Mutating a nanobody against a cro/C1-type transcriptional regulator

The target is a helix-turn-helix transcriptional regulator of the cro/C1 type, and the sequence used may be just one domain of it.

Target sequence: MNDENTKRIFSKNLNYYLSLNNKQQNEVAKDIGENPSTLNMWCKGNSMPGLGKVQKLADYFKIGKSDLLDEKLDSDATVDASILANVELMDFIKMYNSLPVDDKSAIRQIVISLHEKNKAEPN

Starting nanobody: DVQLQESGGGLVQAGGSLRLSCAASGSIFFFNLMGWWRQAPGKEREFVARIINVVRRGLADSVKGRFTISIDSAENTLALQMNRLKPEDTAVYYCFARGSEDYWGQGTQVTVSS

Computed backbone of the complex, before any changes:
């Protein structure tokens, strides 16, 4: 087991899911009953949780344990044919995917906020 | 509120295939995650597959190579193609969506006979 590579992969994945869910480290720590400094060490790649804690995080983010433990590959991001036929959506997806993590988080917050505002009136 | 409705469950012989669909009353493009969970009798609900931002697919290790998760944007549905089914896949399958809130479907029964 390569502990440094494992910590690096876990750290990258954990930070990704924090951003995806618009969560700060201290929020997640509180929600899963974990010490904020311990979660910070996981996010910095300085330590790894045990498998029980990995499962708890997976459950929290509604993902599988492999989503936290396995390295993400560019080939894992694939687009269904029905989406590929929508040129404007594909352009948006490409631009969004190229953004840094913090910028992606900001865009998701805007989209979610507007969606909630309009969810009672489908177009 | 968003409502999720599963369909496509049923009885199938081992080695067979089923395709589950999940219709959403709201736009699927604004969920940051959609997916499928399942629950066998006497067991806890477990992760099967998810799709993030309509592009990044992920599957549980136990179903990799057999199941495929997909989006049909024209029908506004999430699908789970299940191939080479095993008796161990017998469960109630639930559709899940996460946006500002979490939404679960009512579930559809999949039974795989040996």
């Amino acid at each position: 087991m390569n502990d440094e590579n494992t910590k690096r992969i876990f750290s990258k994945n954990l930070n990704y899911y924090l951003s995806l869910n618009n969560k700060q480290q201290n929020e997640v720590a509180k929600d899963i009953g974990e010490n904020p400094s311990t979660l910070n060490m996981w996010c910095k790649g300085n330590s790894m949780p045990g498998l029980g804690k990995v499962q708890k995080l997976a459950d929290y983010f509604k993902i599988g344990k492999s989503d936290l433990l396995d390295e993400k590959l560019d080939s894992d991001a694939t687009v269904d044919a029905s989406i590929l036929a929508n040129v404007e959506l594909m352009d948006f997806i490409k631009m969004y995917n190229s953004l840094p993590v913090d910028d992606k988080s900001a865009i998701r917050q805007i989209v979610i906020s507007l969606h909630e505002k309009n969810k009672a009136e489908p177009n | 509120d968003v409502q999720l409705q599963e369909s496509g469950g049923g009885l199938v012989q081992a080695g067979g295939s089923l395709r589950l669909s999940c219709a959403a009353s709201g736009s699927i493009f604004f969920f940051n995650l959609m997916g499928w969970w399942r629950q066998a009798p006497g067991k806890e609900r477990e992760f099967v597959a998810r799709i993030i931002n309509v592009v990044r697919r992920g599957l549980a290790d136990s179903v990799k190579g057999r199941f495929t998760i997909s989006i049909d944007s024209a029908e506004n549905t999430l699908a789970l193609q299940m191939n080479r089914l095993k008796p161990e896949d017998t469960a109630v399958y639930y559709c899940f969506a996460r946006g500002s809130e979490d939404y679960w479907g009512q579930g559809t029964q999949v039974t795989v006979s040996s």

Residues are numbered sequentially along each chain, not by an antibody scheme. The site included a helix bearing target Tyr17, Leu20 and Asn21, a loop from Lys62 to Gly64 with Asp67 nearby, and a second loop from Ala77 to Val79. Nothing was tested at the bench, so all structures and effects on binding here are model predictions. Each mutant was made from the current lead, initially the starting nanobody, and compared with it.

Mutant 1. Arg56Tyr, in CDR2, increased predicted affinity. The arginine had rested against target Ala77, whereas the tyrosine lay against target Asp74, Val79 and Ile93. An aromatic ring probably suited this partly nonpolar surface better than a charged group. Nanobody Arg57 also traded its hydrogen bond to target Thr78 for one between their backbones. This mutant became the current lead.

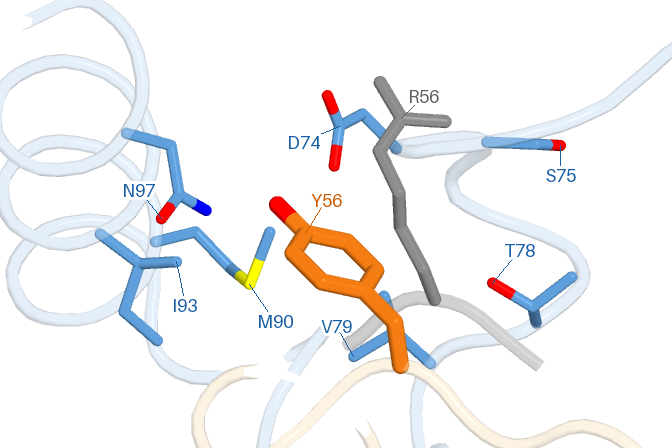
Arg56Tyr near target Asp74, Val79 and Ile93, with the old side chain in gray, the new one in orange and target residues in blue. Here and below, any dashes link polar atoms that lie close in one sampled model; the text goes by what most predictions agree on, which may be fewer bonds.

Mutant 2. Phe96Pro, in CDR3, was predicted to destabilize the complex severely. The phenylalanine had lain against target Lys62, and without it no reliable binding arrangement emerged. Aromatic rings can cradle a lysine's long side chain, which proline is too short to do; proline may also have distorted the backbone.

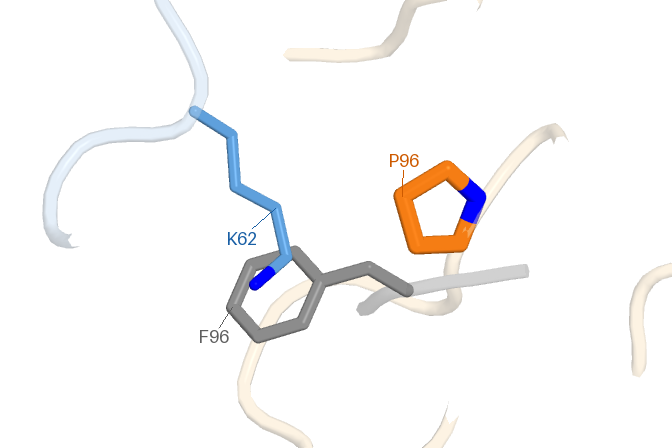
Phe96Pro beside target Lys62.

Mutant 3. Phe30Val/Val54Leu was computed to be favorable. In CDR1, the smaller valine kept the phenylalanine's contact with target Ile112, while position 54 made no consistent contact before or after. Nanobody Phe29 gained packing on target Arg108 and nanobody Asn32 on target Leu20, although nanobody Leu33 left target Lys62. CDR1 may have settled more comfortably, but neither mutation can be credited alone. Both were carried forward.

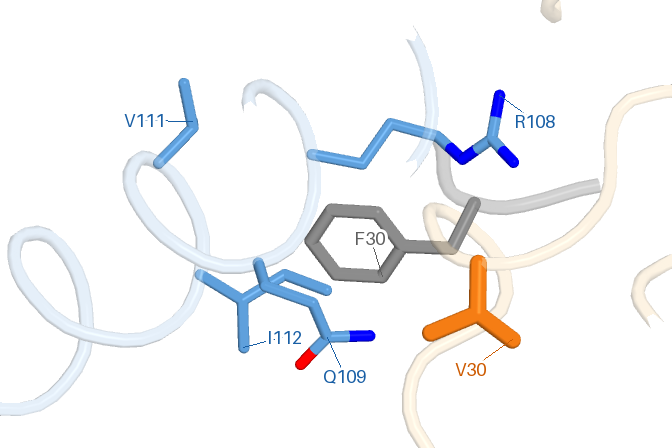
Phe30Val near target Arg108, Val111 and Ile112.

Mutant 4. With Val30Ile/Asn53Leu/Tyr56Arg/Arg57Pro, predicted affinity decreased. Ile30 only grazed the target, and Leu53 exchanged a hydrogen bond to target Asn97 for packing on target Arg108. Arg56 bonded to the backbone of target Ser75 but gave up the tyrosine's packing. Pro57, which has no backbone NH, touched target Thr78 without the former hydrogen bonds. Any of these losses could have contributed.

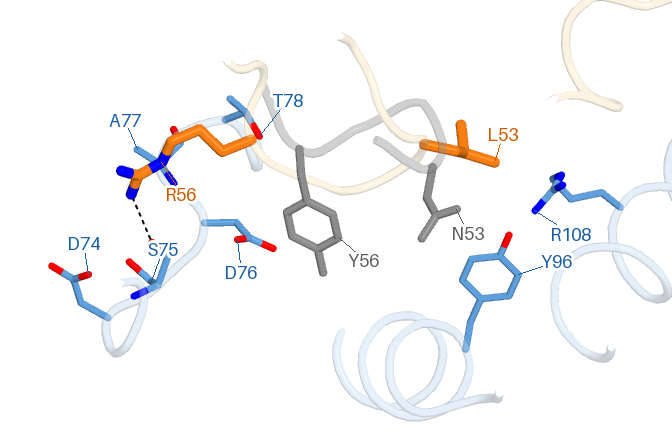
Tyr56Arg and Asn53Leu near target Ser75, Thr78 and Arg108.

Mutant 5. Arg57Tyr/Phe96Asp was predicted to be very harmful. The model could not place the nanobody with confidence. Arg57 had hydrogen-bonded to target Thr78 and lain against target Asp80, while Phe96 had covered target Lys62. Aspartate might seem a natural partner for lysine, but it offers none of a ring's packing surface. The two effects could not be separated.

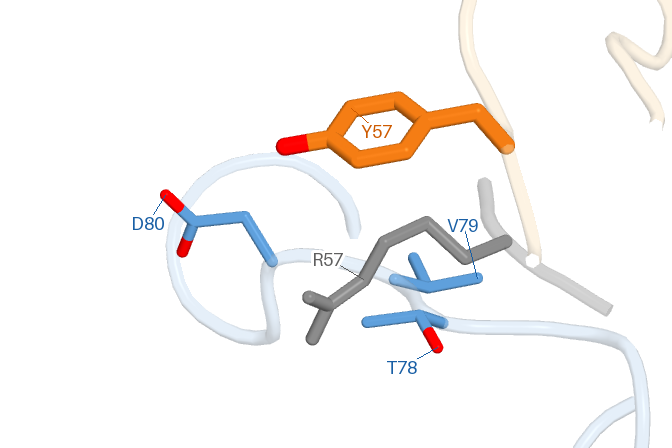
Arg57Tyr beside target Thr78, Val79 and Asp80.

Mutant 6. Asn53Leu/Arg57Tyr was computed to be strongly unfavorable. The nanobody shifted, with Leu53 meeting target Leu20 and Tyr96 in place of its hydrogen bond to target Asn97. Tyr57 leaned on target Thr78 without hydrogen-bonding to it, and nanobody Phe29 and Val55 lost contacts. The new packing apparently did not repay the loss of polar anchors.

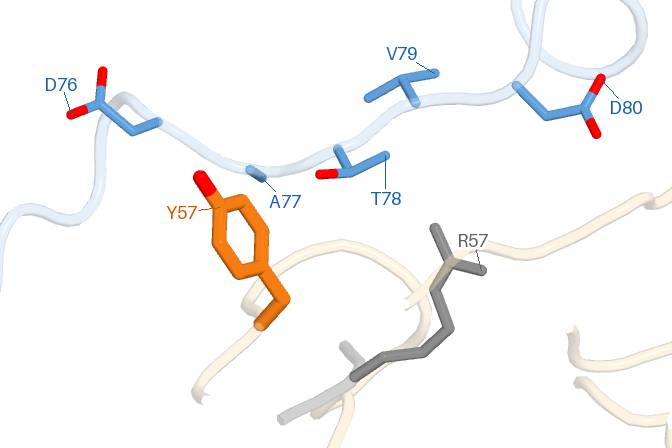
Arg57Tyr along the target stretch from Asp76 to Asp80.

Mutant 7. Predicted affinity fell sharply with Tyr56His/Arg98Trp. No trustworthy pose was found. Histidine is smaller and more polar than the tyrosine that had covered target Val79 and Ile93. In CDR3, Arg98 had hydrogen-bonded to target Asn21 and the backbone of target Tyr60, a reach that rigid tryptophan is unlikely to reproduce.

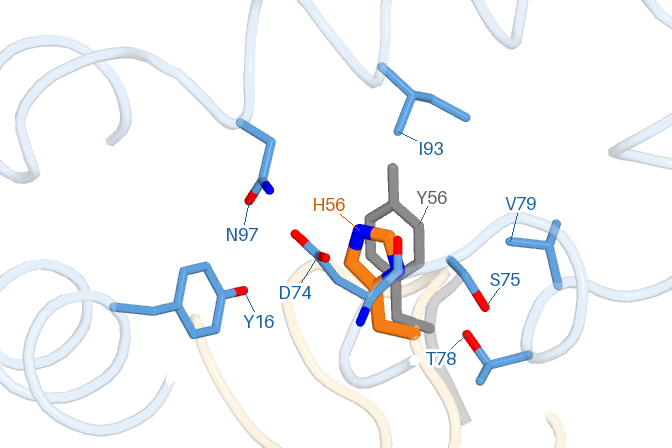
Tyr56His, overlaid on the lead's pose, near target Asp74, Val79 and Ile93.

Mutant 8. Asn53Leu alone was predicted to be harmful. The leucine found target Leu20 but could not keep the side-chain hydrogen bond to target Asn97. Nanobody Val55 and Tyr56 both left target Ile93, which seemingly outweighed small gains elsewhere. The drop was milder than in mutant 6, suggesting that Arg57Tyr had carried its own cost.

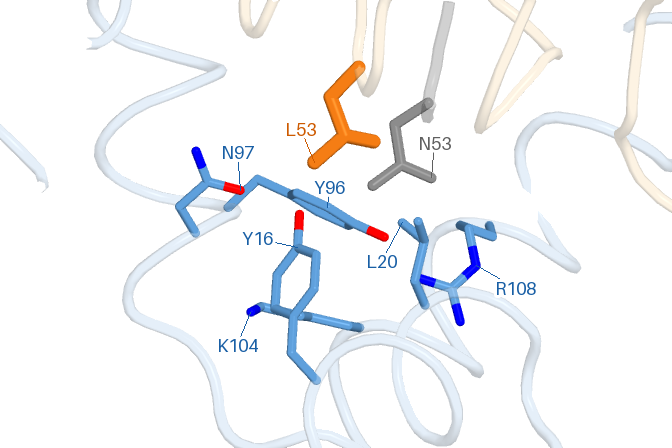
Asn53Leu near target Leu20, Tyr96 and Asn97.

Mutant 9. Val55Asn was predicted to destabilize the complex greatly. The valine had nestled against target Ile83 and Ile93. Asparagine instead hydrogen-bonded to target Asn97 and, backbone to backbone, to target Thr78, while nanobody Phe29 and Asn32 lost packing. In this setting, new hydrogen bonds evidently did not replace the nonpolar contacts.

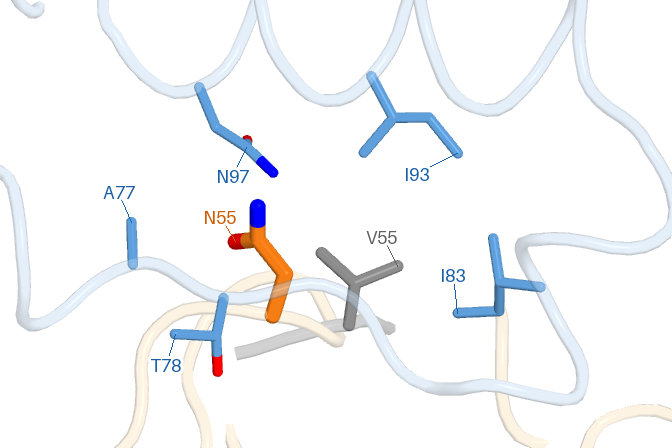
Val55Asn among target Thr78, Ile83, Ile93 and Asn97.

Mutant 10. Phe29Met/Asn53Leu/Val55Asn/Glu101Ser was predicted to stabilize the complex. The nanobody shifted, and position 29 left target Arg108, Val111 and Ile112 to pack on target Lys94 and Met95, with a backbone hydrogen bond to that lysine. Leu53 lay on target Ile93 and Lys94 and bonded through its backbone to target Asn97, against which Asn55 now rested. Ser101, like the glutamate before it, made no lasting contact. Nanobody Asn32 and Leu54 also engaged target Lys94, and nanobody Leu33 returned to target Lys62. Two mutations that were unfavorable singly thus belonged to a favorable set, probably because the new pose gave them different surroundings. All four passed into the current lead.

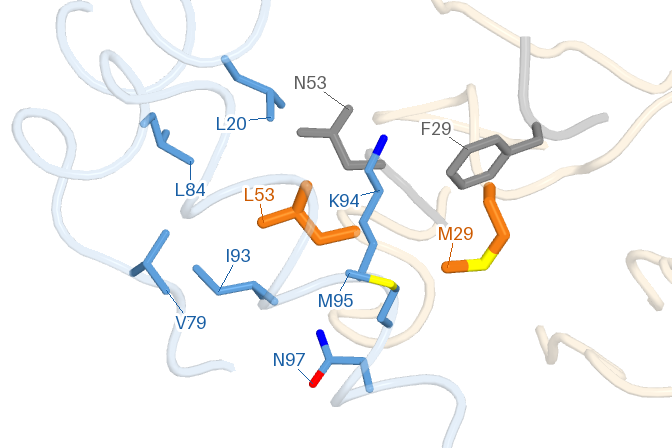
Asn53Leu and Phe29Met near target Ile93, Lys94, Met95 and Asn97.

Mutant 11. Arg98Asn lowered predicted affinity. The shorter asparagine only brushed target Asn21, losing the hydrogen bonds to it and to the backbone of target Tyr60. Nanobody Leu33 also slipped off target Lys62. Arginine's reach appeared to be worth more than relief from its like charge near that lysine.

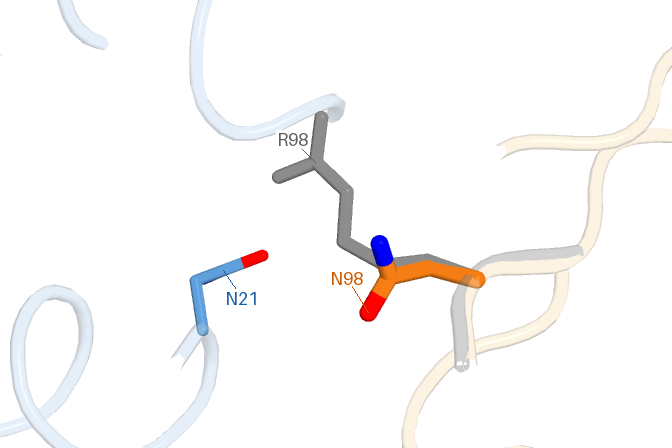
Arg98Asn beside target Asn21, with the earlier nanobody overlaid on the new pose.

Mutant 12. Leu33Asp/Ile52Phe was computed to be highly unfavorable. The complex had no dependable pose. Aspartate removed the nonpolar side chain that had lain on target Lys62, and phenylalanine may have been a poor shape for the isoleucine's place against target Tyr17 and Leu20.

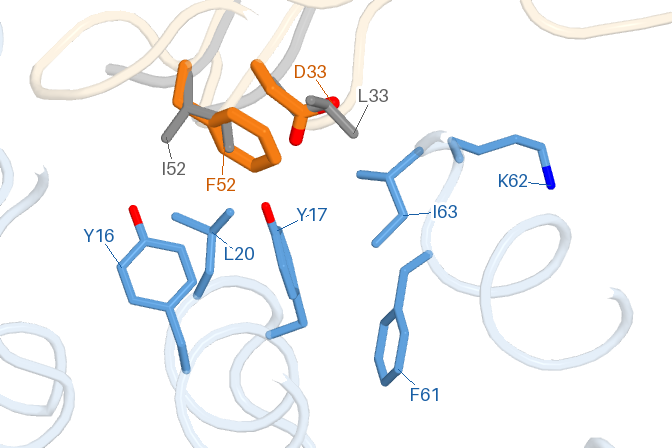
Ile52Phe and Leu33Asp, overlaid on the lead's pose, near target Tyr17, Leu20 and Lys62.

Mutant 13. Ile52Met/Tyr56Ile caused a large decrease in predicted affinity. Again the binding arrangement was unresolved. Methionine kept position 52 nonpolar but lacked isoleucine's branching, and position 56 lost the ring that now lay on target Ala77 and Thr78. Either could have been responsible.

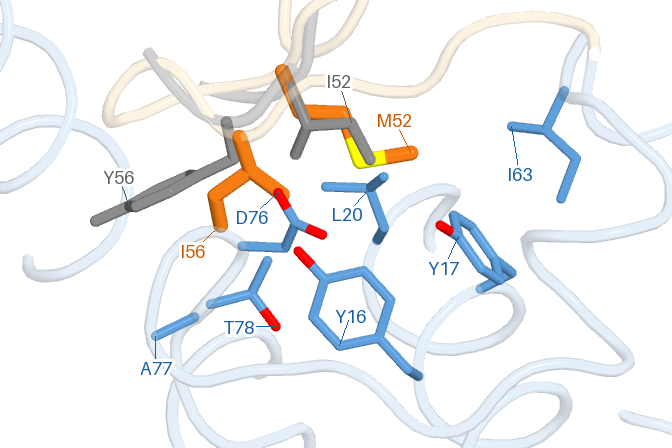
Ile52Met and Tyr56Ile, overlaid on the lead's pose, near target Tyr17, Leu20, Ala77 and Thr78.

Mutant 14. Ile52Leu was predicted to be severely harmful. Merely moving a branch point left the model without a credible pose. Together with the phenylalanine and methionine mutants, this suggested that target Tyr17 and Leu20 called for isoleucine's particular shape as well as its hydrophobicity.

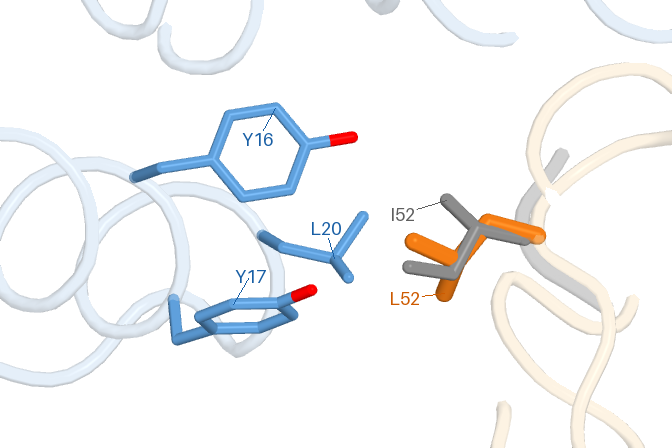
Ile52Leu, overlaid on the lead's pose, beside target Tyr16, Tyr17 and Leu20.

Mutant 15. Leu54Pro/Arg98His was predicted to be strongly destabilizing. The nanobody could not be positioned reliably. Proline removed the leucine lying on target Lys94 and may have bent CDR2. Histidine was probably too short to bridge target Asn21 and Tyr60.

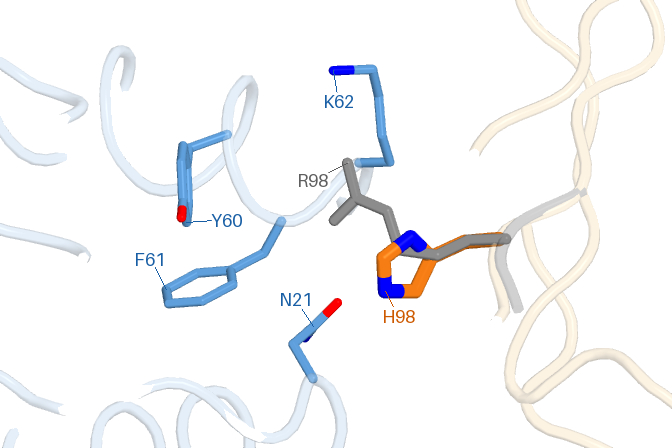
Arg98His, overlaid on the lead's pose, near target Asn21, Tyr60 and Lys62.

Mutant 16. Asn55Phe decreased predicted affinity steeply. The ring left the asparagine's place on target Asn97 and scarcely reached target Asp76. As the nanobody moved, its Asn32 returned to target Leu20 and its Met29 lost hold of target Lys94 and Met95. A bulky residue at position 55 seemed incompatible with the lead's pose.

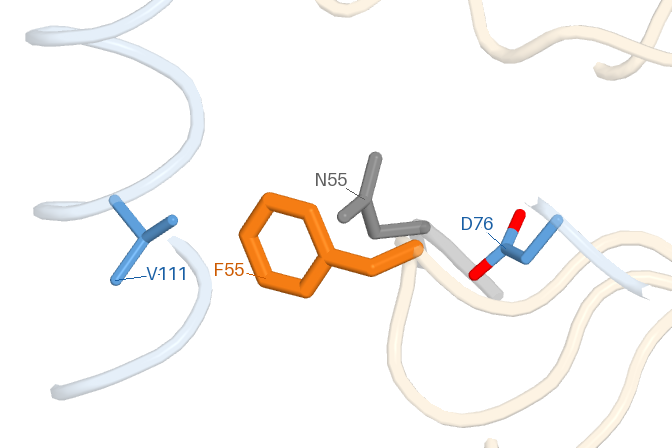
Asn55Phe near target Asp76 and Val111, with the earlier nanobody overlaid on the new pose.

Mutant 17. Leu33Ile/Leu54Ile/Tyr56Trp/Phe96Ser was computed to be very unfavorable. No convincing complex formed in the model. The mutations reshaped the leucines on target Lys62 and Lys94, enlarged the ring on target Ala77 and Thr78, and removed a ring from target Lys62. That last loss echoed mutants 2 and 5, though it was not isolated here.

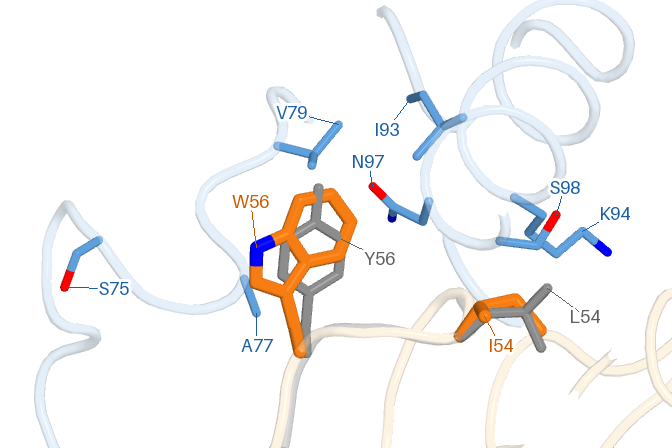
Tyr56Trp and Leu54Ile near target Ala77, Val79, Ile93 and Lys94.

Mutant 18. For Leu53Ile/Asn55Met, predicted affinity dropped greatly. The pose was left undetermined. Isoleucine's branch near the backbone might have disturbed the fit on target Ile93 and Lys94, and methionine might have been too long beside target Asn97, but there were no new contacts to tell these apart.

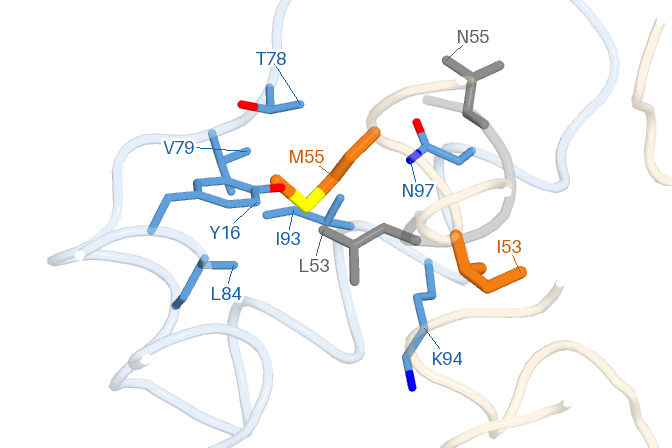
Asn55Met and Leu53Ile, overlaid on the lead's pose, near target Ile93, Lys94 and Asn97.

The best design overall was mutant 10, carrying Phe29Met/Phe30Val/Asn53Leu/Val54Leu/Val55Asn/Arg56Tyr/Glu101Ser. Its predicted affinity was far above that of the starting nanobody, although its modelled interface was only moderately confident.

Final nanobody: DVQLQESGGGLVQAGGSLRLSCAASGSIMVFNLMGWWRQAPGKEREFVARIILLNYRGLADSVKGRFTISIDSAENTLALQMNRLKPEDTAVYYCFARGSSDYWGQGTQVTVSS

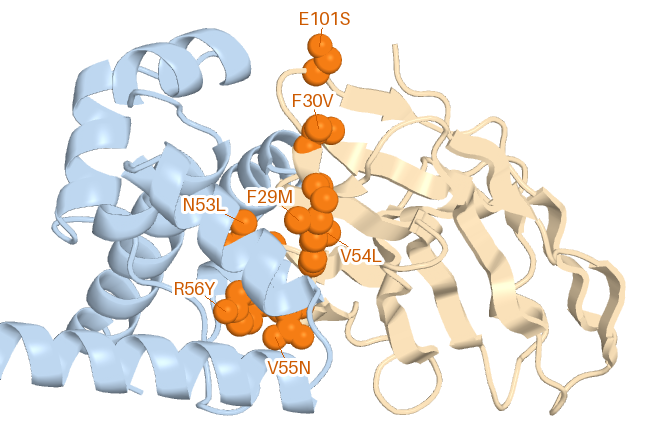
The final complex, with the target in pale blue, the nanobody in pale orange and side chains that differ from the start as orange spheres.

The predictions favored a binder that wraps two target lysines in mostly nonpolar side chains. Target Lys62 was surrounded by nanobody Leu33, Trp37, Phe96 and Trp104, and target Lys94 by nanobody Met29, Leu53 and Leu54, with a hydrogen bond from Asn32. They also favored isoleucine at position 52 against target Tyr17 and Leu20, a long hydrogen-bond donor at 98 for target Asn21 and Tyr60, tyrosine at 56 and, in the final pose, a compact residue at 55 beside target Asn97. Nanobody Phe47 on target Ile63 and Gly64, and the salt bridge from nanobody Arg50 to target Asp67, were present at both start and finish but were never varied.

The predictions argued against removing the ring at 96, replacing Arg98, adding bulk at 55 or making even a conservative swap at 52. Leucine at 53 and asparagine at 55 were favored only as part of a combination, so neither should be transferred on its own.